# Designing a minibinder against immunity protein Imm1

The target is the immunity protein Imm1 from Actinomycetes, or possibly one domain of it.

Target sequence: MSREPVLRATSESGDVILDPSEDALFMMFEDLEAGDSTYLIVESLTDATGQTYAQSARNDDGTYIVEYRDGRPDRHFGADAQDMRTAHSLIAGWACEIPGWREDVTWRPVSF

Starting binder, 64 residues: MARKKVSEAELMRRLERAIEAYQSIPPHGAVARNNVRELREDVARFDNPEAERLLRELERIVAQ

The target's site is a set of strands carrying Y39, I41, Y53, Q55, A57, I65 and E67, bordered by loops that include the acidic E12, D36 and D60. The binder meets it with its N-terminal tail, two helices and the loop between them.

Every structure and binding effect here is a prediction and may be mistaken. Each design makes one substitution in the running best, initially the starting binder. Substitutions always name binder positions.

## R17E

R17, in the binder's first helix, hydrogen-bonds to the backbone of target E12 and S13 and rests against G14. For R17E, the predicted verdict is a large loss.

The variant has no reliable docked structure, so its contacts are unknown. Glutamate cannot donate hydrogen bonds to backbone carbonyls, and it probably also suffers from the negative charge of target E12.

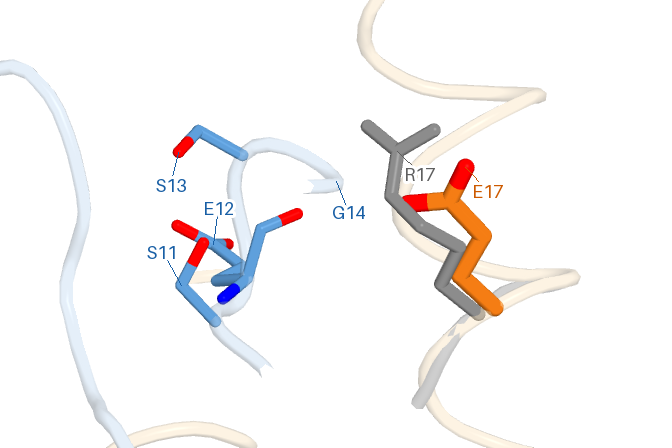
R17E overlaid on the earlier design's pose near target S11, E12, S13 and G14, with the old side chain gray, the new one orange and target residues blue. Each close-up shows one of several predicted models, with close polar atoms joined by dashes; the text follows the consensus of the predictions, so the two can differ.

## I25M

I25, in the binder's connecting loop, lies against target I41, E43 and Y53. In the I25M variant, predicted recognition of the target is about equal to that of the running best.

Methionine keeps only the Y53 contact, and binder P26 loses its backbone hydrogen bond to that tyrosine. The contacts do not explain why this costs so little. Isoleucine stays.

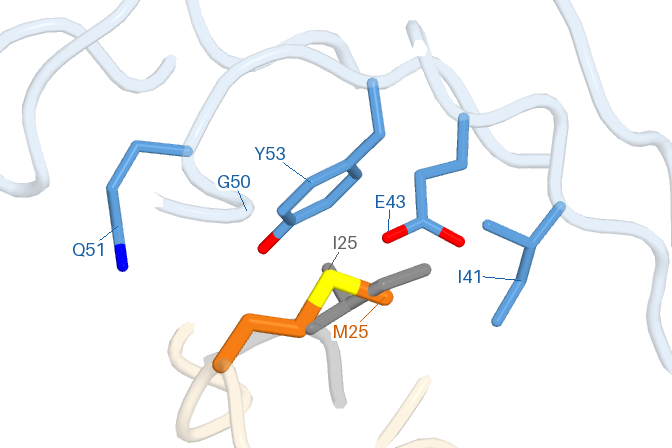
I25M with target I41, E43, G50, Q51 and Y53.

## R14Q

R14, in the binder's first helix, forms a salt bridge with target E12, packs against E12 and S13, and hydrogen-bonds to the backbone of D36. The computed effect of R14Q on binding is unfavorable.

No dependable binding geometry emerges. Glutamine is shorter and uncharged, so it presumably cannot both pair with the acid and reach the neighboring loop.

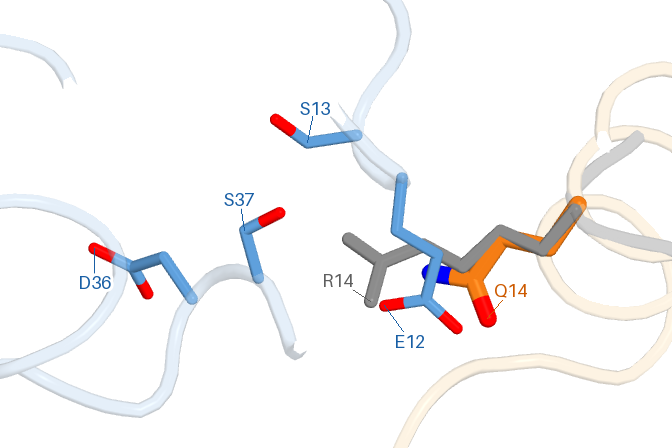
R14Q overlaid on the earlier design's pose near target E12, S13, D36 and S37.

## R17L

Leucine now replaces the arginine that hydrogen-bonds to the backbone of target E12 and S13. Looking at R17L, the predicted binding verdict is unfavorable.

Leucine only grazes target E12, S13 and G14. Since it adds no negative charge, repulsion cannot be the whole story at this position: the arginine's hydrogen bonds probably matter in themselves.

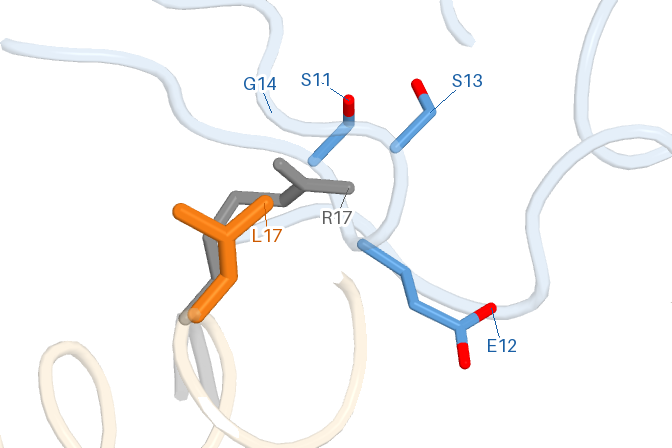
R17L with target S11, E12, S13 and G14.

## R17K

This substitution keeps the positive charge of binder R17, which sits against the target's E12 to G14 stretch. With lysine installed, the design is expected to be an inferior binder.

Its placement on the target is uncertain. Together, the glutamate, leucine and lysine variants suggest a need for arginine's long reach and flat guanidinium group, which can donate hydrogen bonds in several directions. R17 stays.

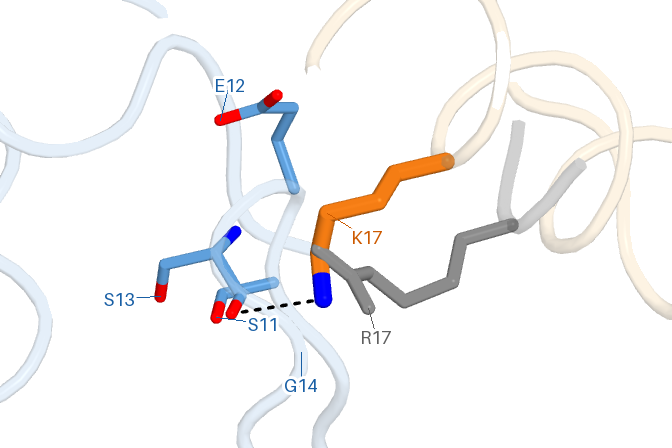
R17K with target S11, E12, S13 and G14.

## P27G

P27, in the binder's loop, has no lasting contact with the target. The P27G variant is predicted to bind more strongly than the running best.

The backbone of G27 hydrogen-bonds to target Y53, and binder P26 now also touches target Q51. Binder R14 and H28 lose their packing against target S13 and F112, respectively. Proline restricts the backbone and lacks an amide hydrogen, so removing it plausibly lets the loop settle against the target. P27G is carried forward.

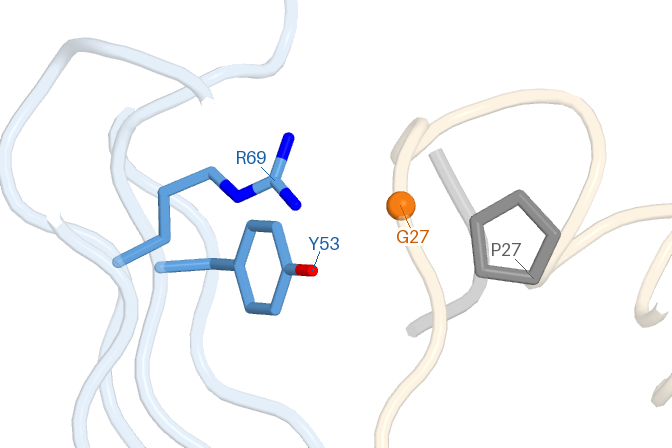
P27G with target Y53 and R69.

## Y22W

Y22, in the binder's first helix, only brushes target Y39 and I41. For Y22W, the computed verdict is a large gain.

Tryptophan packs against both residues, and binder P26 gains packing on target Y53, although binder R3 loses polar contacts with target E12 and T38. The larger indole ring probably spans a gap that tyrosine leaves open, covering a hydrophobic patch on the strands. The running best becomes P27G+Y22W.

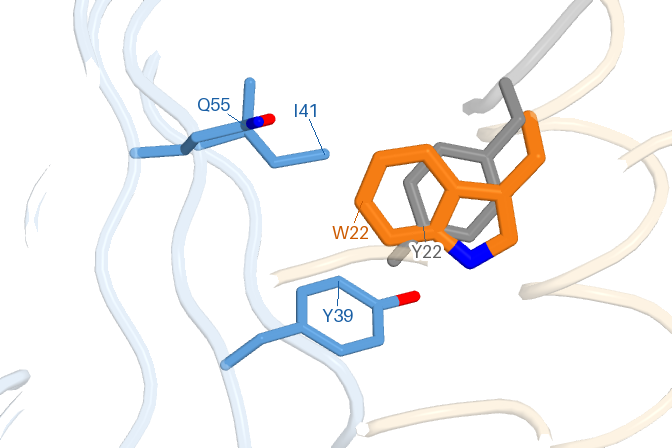
Y22W with target Y39, I41 and Q55.

## R37K

R37, in the binder's second helix, makes only glancing contact with target D60. In the R37K variant, modelled recognition of the target matches that of the running best.

Lysine makes no persistent contact. The same exchange is costly at binder position 17, but here the arginine seems to have little to lose. R37 is retained.

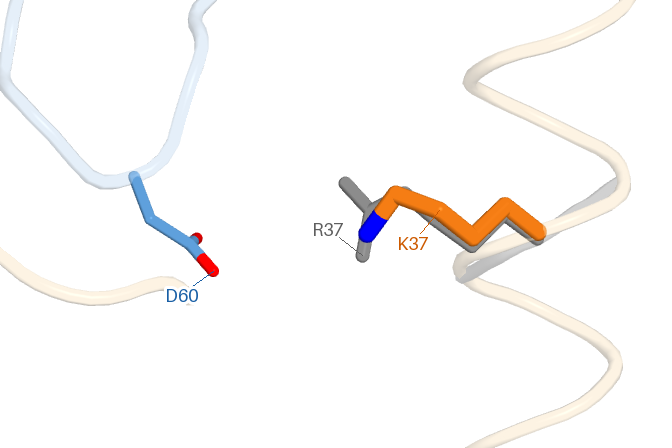
R37K with target D60.

## N34R

N34, in the binder's second helix, rests on target I65. The predicted effect of N34R on binding is essentially null.

Arginine keeps that contact, packs on target N59, hydrogen-bonds to the backbone of R58 and forms a salt bridge with D60. Such polar contacts may only just repay the cost of displacing water and ordering a long side chain. The substitution is not adopted.

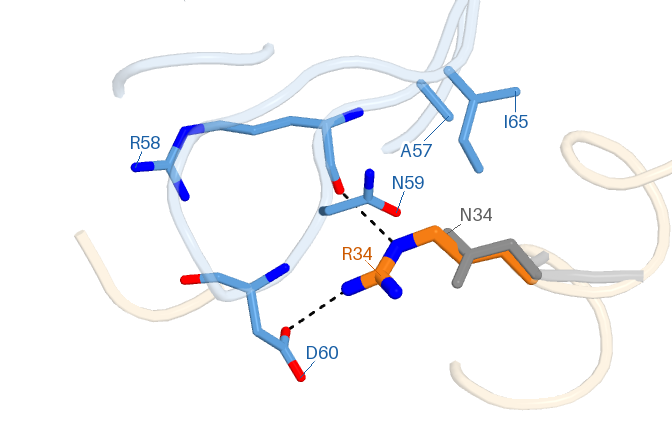
N34R with target A57, R58, N59, D60 and I65.

## V31Q

V31, in the binder's second helix, nestles among target Y39, Q55, S56, A57, I65 and E67, and its backbone hydrogen-bonds to E67. Looking at V31Q, the predicted binding verdict is strongly unfavorable.

Glutamine hydrogen-bonds to the backbone of target L40 and S56 but loses contact with I65 and E67. This enclosed spot appears to suit a compact nonpolar side chain, and the new hydrogen bonds do not compensate for the disturbed fit.

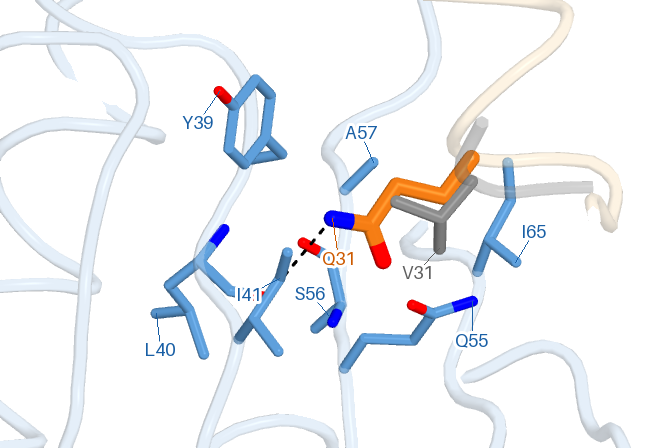
V31Q with target Y39, L40, I41, Q55, S56, A57 and I65.

## R14Y

In the running best, binder R14 still pairs with target E12 and hydrogen-bonds to the backbone of D36. With tyrosine installed, the design is predicted to be a weaker binder.

The ring packs on target E12 and S13 but makes neither polar interaction. Binder R3 regains a salt bridge to E12, without rescuing the design. As with glutamine, the likely problem is the loss of a long, positive side chain between acidic loops.

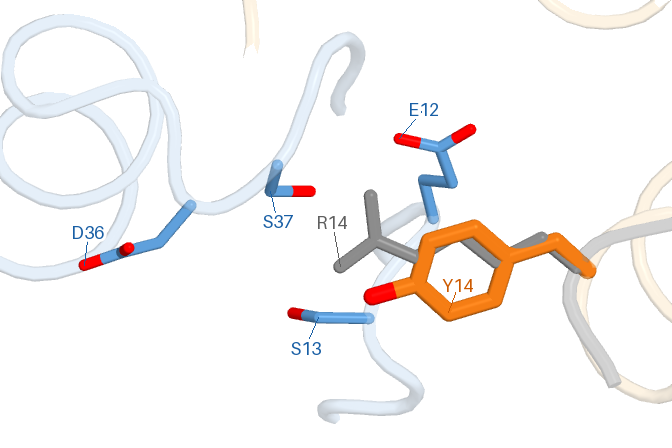
R14Y with target E12, S13, D36 and S37.

## N34Q

This substitution adds one methylene group to binder N34, which leans on target I65. The variant is computed to bind about as strongly as the running best.

Glutamine preserves the I65 contact and reaches the backbone of target R58 with a hydrogen bond. Asparagine, arginine and glutamine all touch I65 and fare alike, suggesting that extra polar contacts here add little. N34 stays.

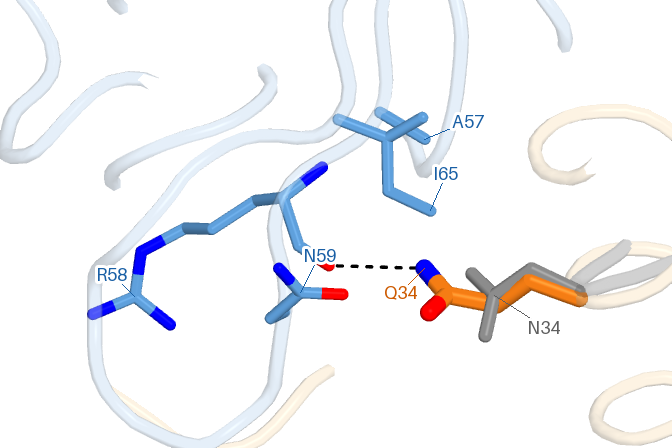
N34Q with target A57, R58, N59 and I65.

## G27D

G27, in the binder's loop, hydrogen-bonds through its backbone to target Y53. For G27D, the predicted verdict is neutral.

Aspartate gives up that bond, but packs on target R69 and F112 and forms a salt bridge with R69. One interaction may simply replace another. The earlier gain at this position thus seems to come more from removing proline than from glycine itself. G27 is kept.

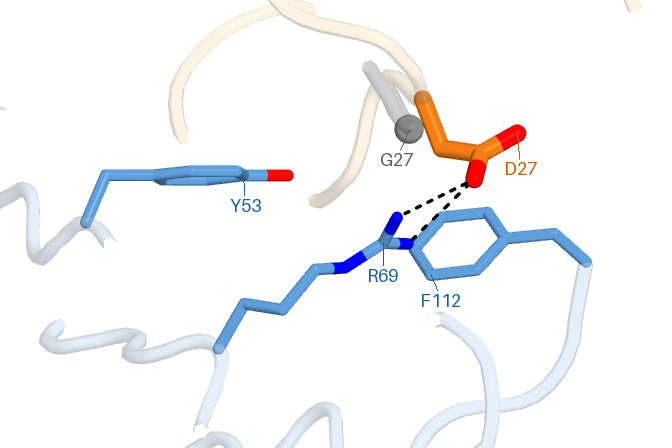
G27D with target Y53, R69 and F112.

## A21R

A21, in the binder's first helix, lies at the fringe of contact with target Y39 and I41. In the A21R variant, predicted recognition is poorer than in the running best.

Arginine hydrogen-bonds to target T10 and packs on T10 and I41, while binder V31 loses its packing on target E67. The bulky side chain may nudge the binder out of position, though the contacts do not settle the cause.

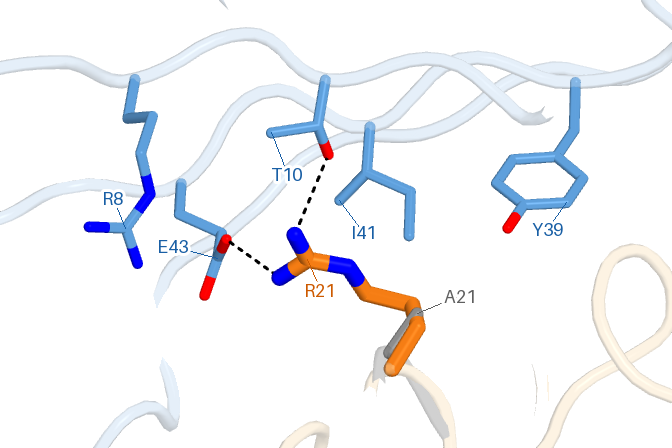
A21R with target R8, T10, Y39, I41 and E43.

## P26E

P26, in the binder's loop, packs against target G50, Q51 and Y53, with a backbone hydrogen bond to Y53. The modelled effect of P26E on binding is unfavorable.

The loop changes partners: the backbones of binder E26 and G27 hydrogen-bond to target R69, and E26 touches target P73. Binder I25 also loses contact with target E43. Unlike the proline originally beside it, P26 probably holds the loop in a useful shape.

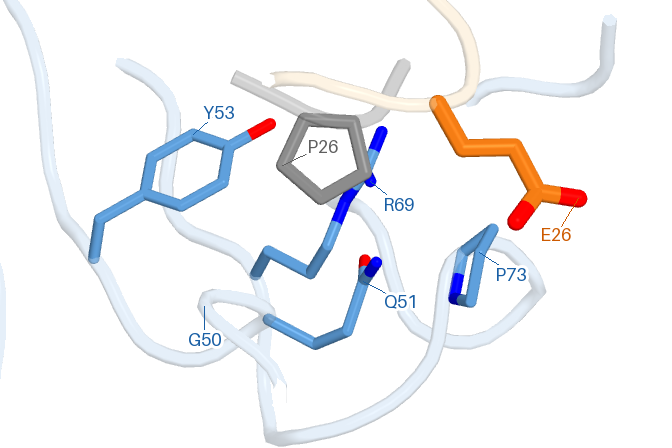
P26E with target G50, Q51, Y53, R69 and P73.

## A30G

A30, early in the binder's second helix, touches target I65 and hydrogen-bonds through its backbone to E67. Looking at A30G, the computed binding verdict is strongly unfavorable.

The hydrogen bond survives, but the I65 contact disappears with the methyl group. Glycine also favors helices less than alanine does, so lost packing and a looser helix may both contribute.

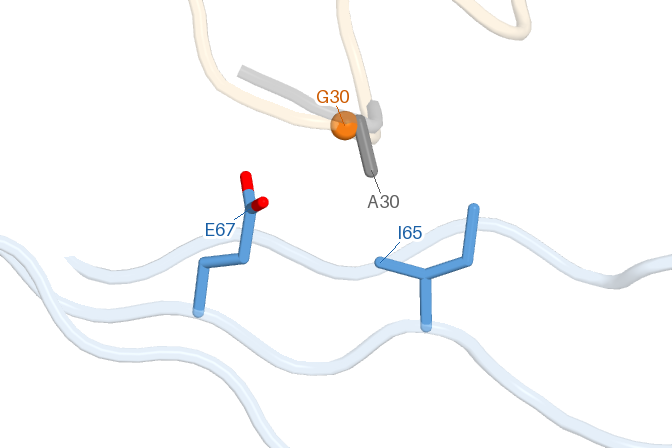
A30G with target I65 and E67.

## E38D

E38, in the binder's second helix, packs on and hydrogen-bonds to target T38, close to the like charge of target D60. With aspartate installed, the design is expected to be an equivalent binder.

The shorter side chain loses T38 and remains near D60. The T38 contact therefore seems dispensable, while the effect of removing the charge remains untested. E38 stays.

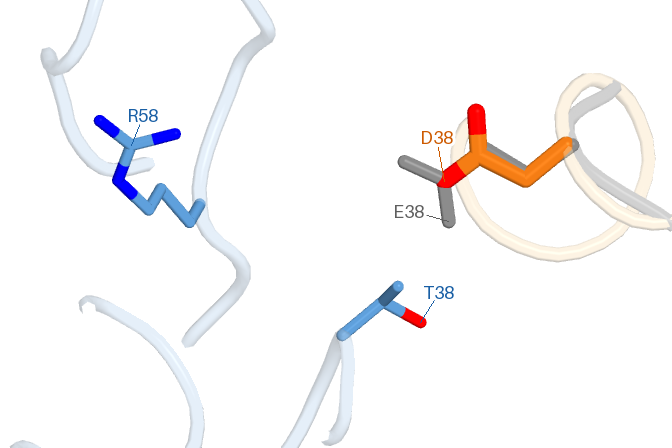
E38D with target T38 and R58.

## W22L

W22, in the binder's first helix, covers target Y39 and I41. The W22L variant is predicted to bind far less strongly than the running best.

Leucine holds no stable contact with the target, and contacts regained by binder R3, R14 and R17 around target E12 and S13 do not make up for it. Hydrophobicity alone seems insufficient: tyrosine and leucine both fall short of a patch that tryptophan reaches.

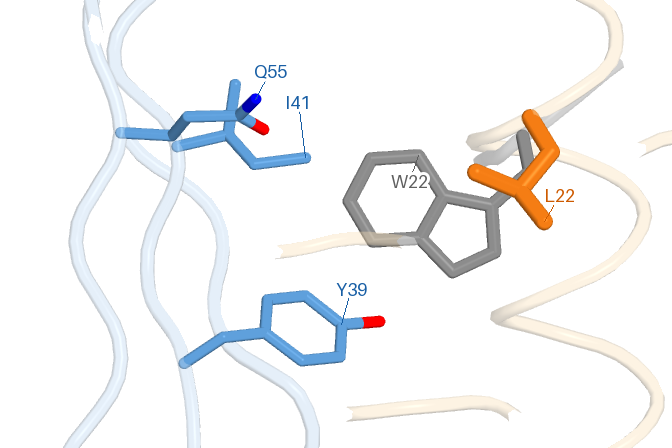
W22L with target Y39, I41 and Q55.

## The final design

The best design overall is P27G+Y22W. It is predicted to bind far better than the starting binder, and its interface is modelled with confidence.

Final sequence: MARKKVSEAELMRRLERAIEAWQSIPGHGAVARNNVRELREDVARFDNPEAERLLRELERIVAQ

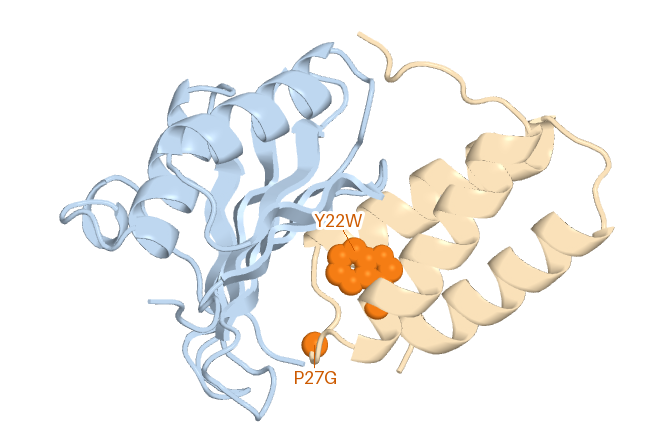
The whole final complex, with the target pale blue, the binder pale orange and the side chains that differ from the start as orange spheres.

## What this target wants from a binder

On the target's strands, the predictions favor closely fitted nonpolar side chains: a large tryptophan at binder position 22 over target Y39 and I41, alanine at 30 against target I65, and a compact valine at 31 beside target A57. The backbone at 30 and 31 also hydrogen-bonds to target E67.

At the target's E12 loop, they favor arginine at binder positions 14 and 17, the first for a salt bridge and both for hydrogen bonds to the target backbone. Near target Y53, they favor proline at binder position 26, followed by glycine or aspartate. Binder positions 25, 34, 37 and 38 tolerate the substitutions tried, without predicted gain.

The predictions argue against replacing either key arginine, especially with an acid at 17, and against a smaller side chain at 22 or 30, a long polar one at 21 or 31, glutamate at 26 and proline at 27. A new hydrogen bond or salt bridge does not by itself improve predicted binding to this target; the fit of the surrounding interface appears to matter more.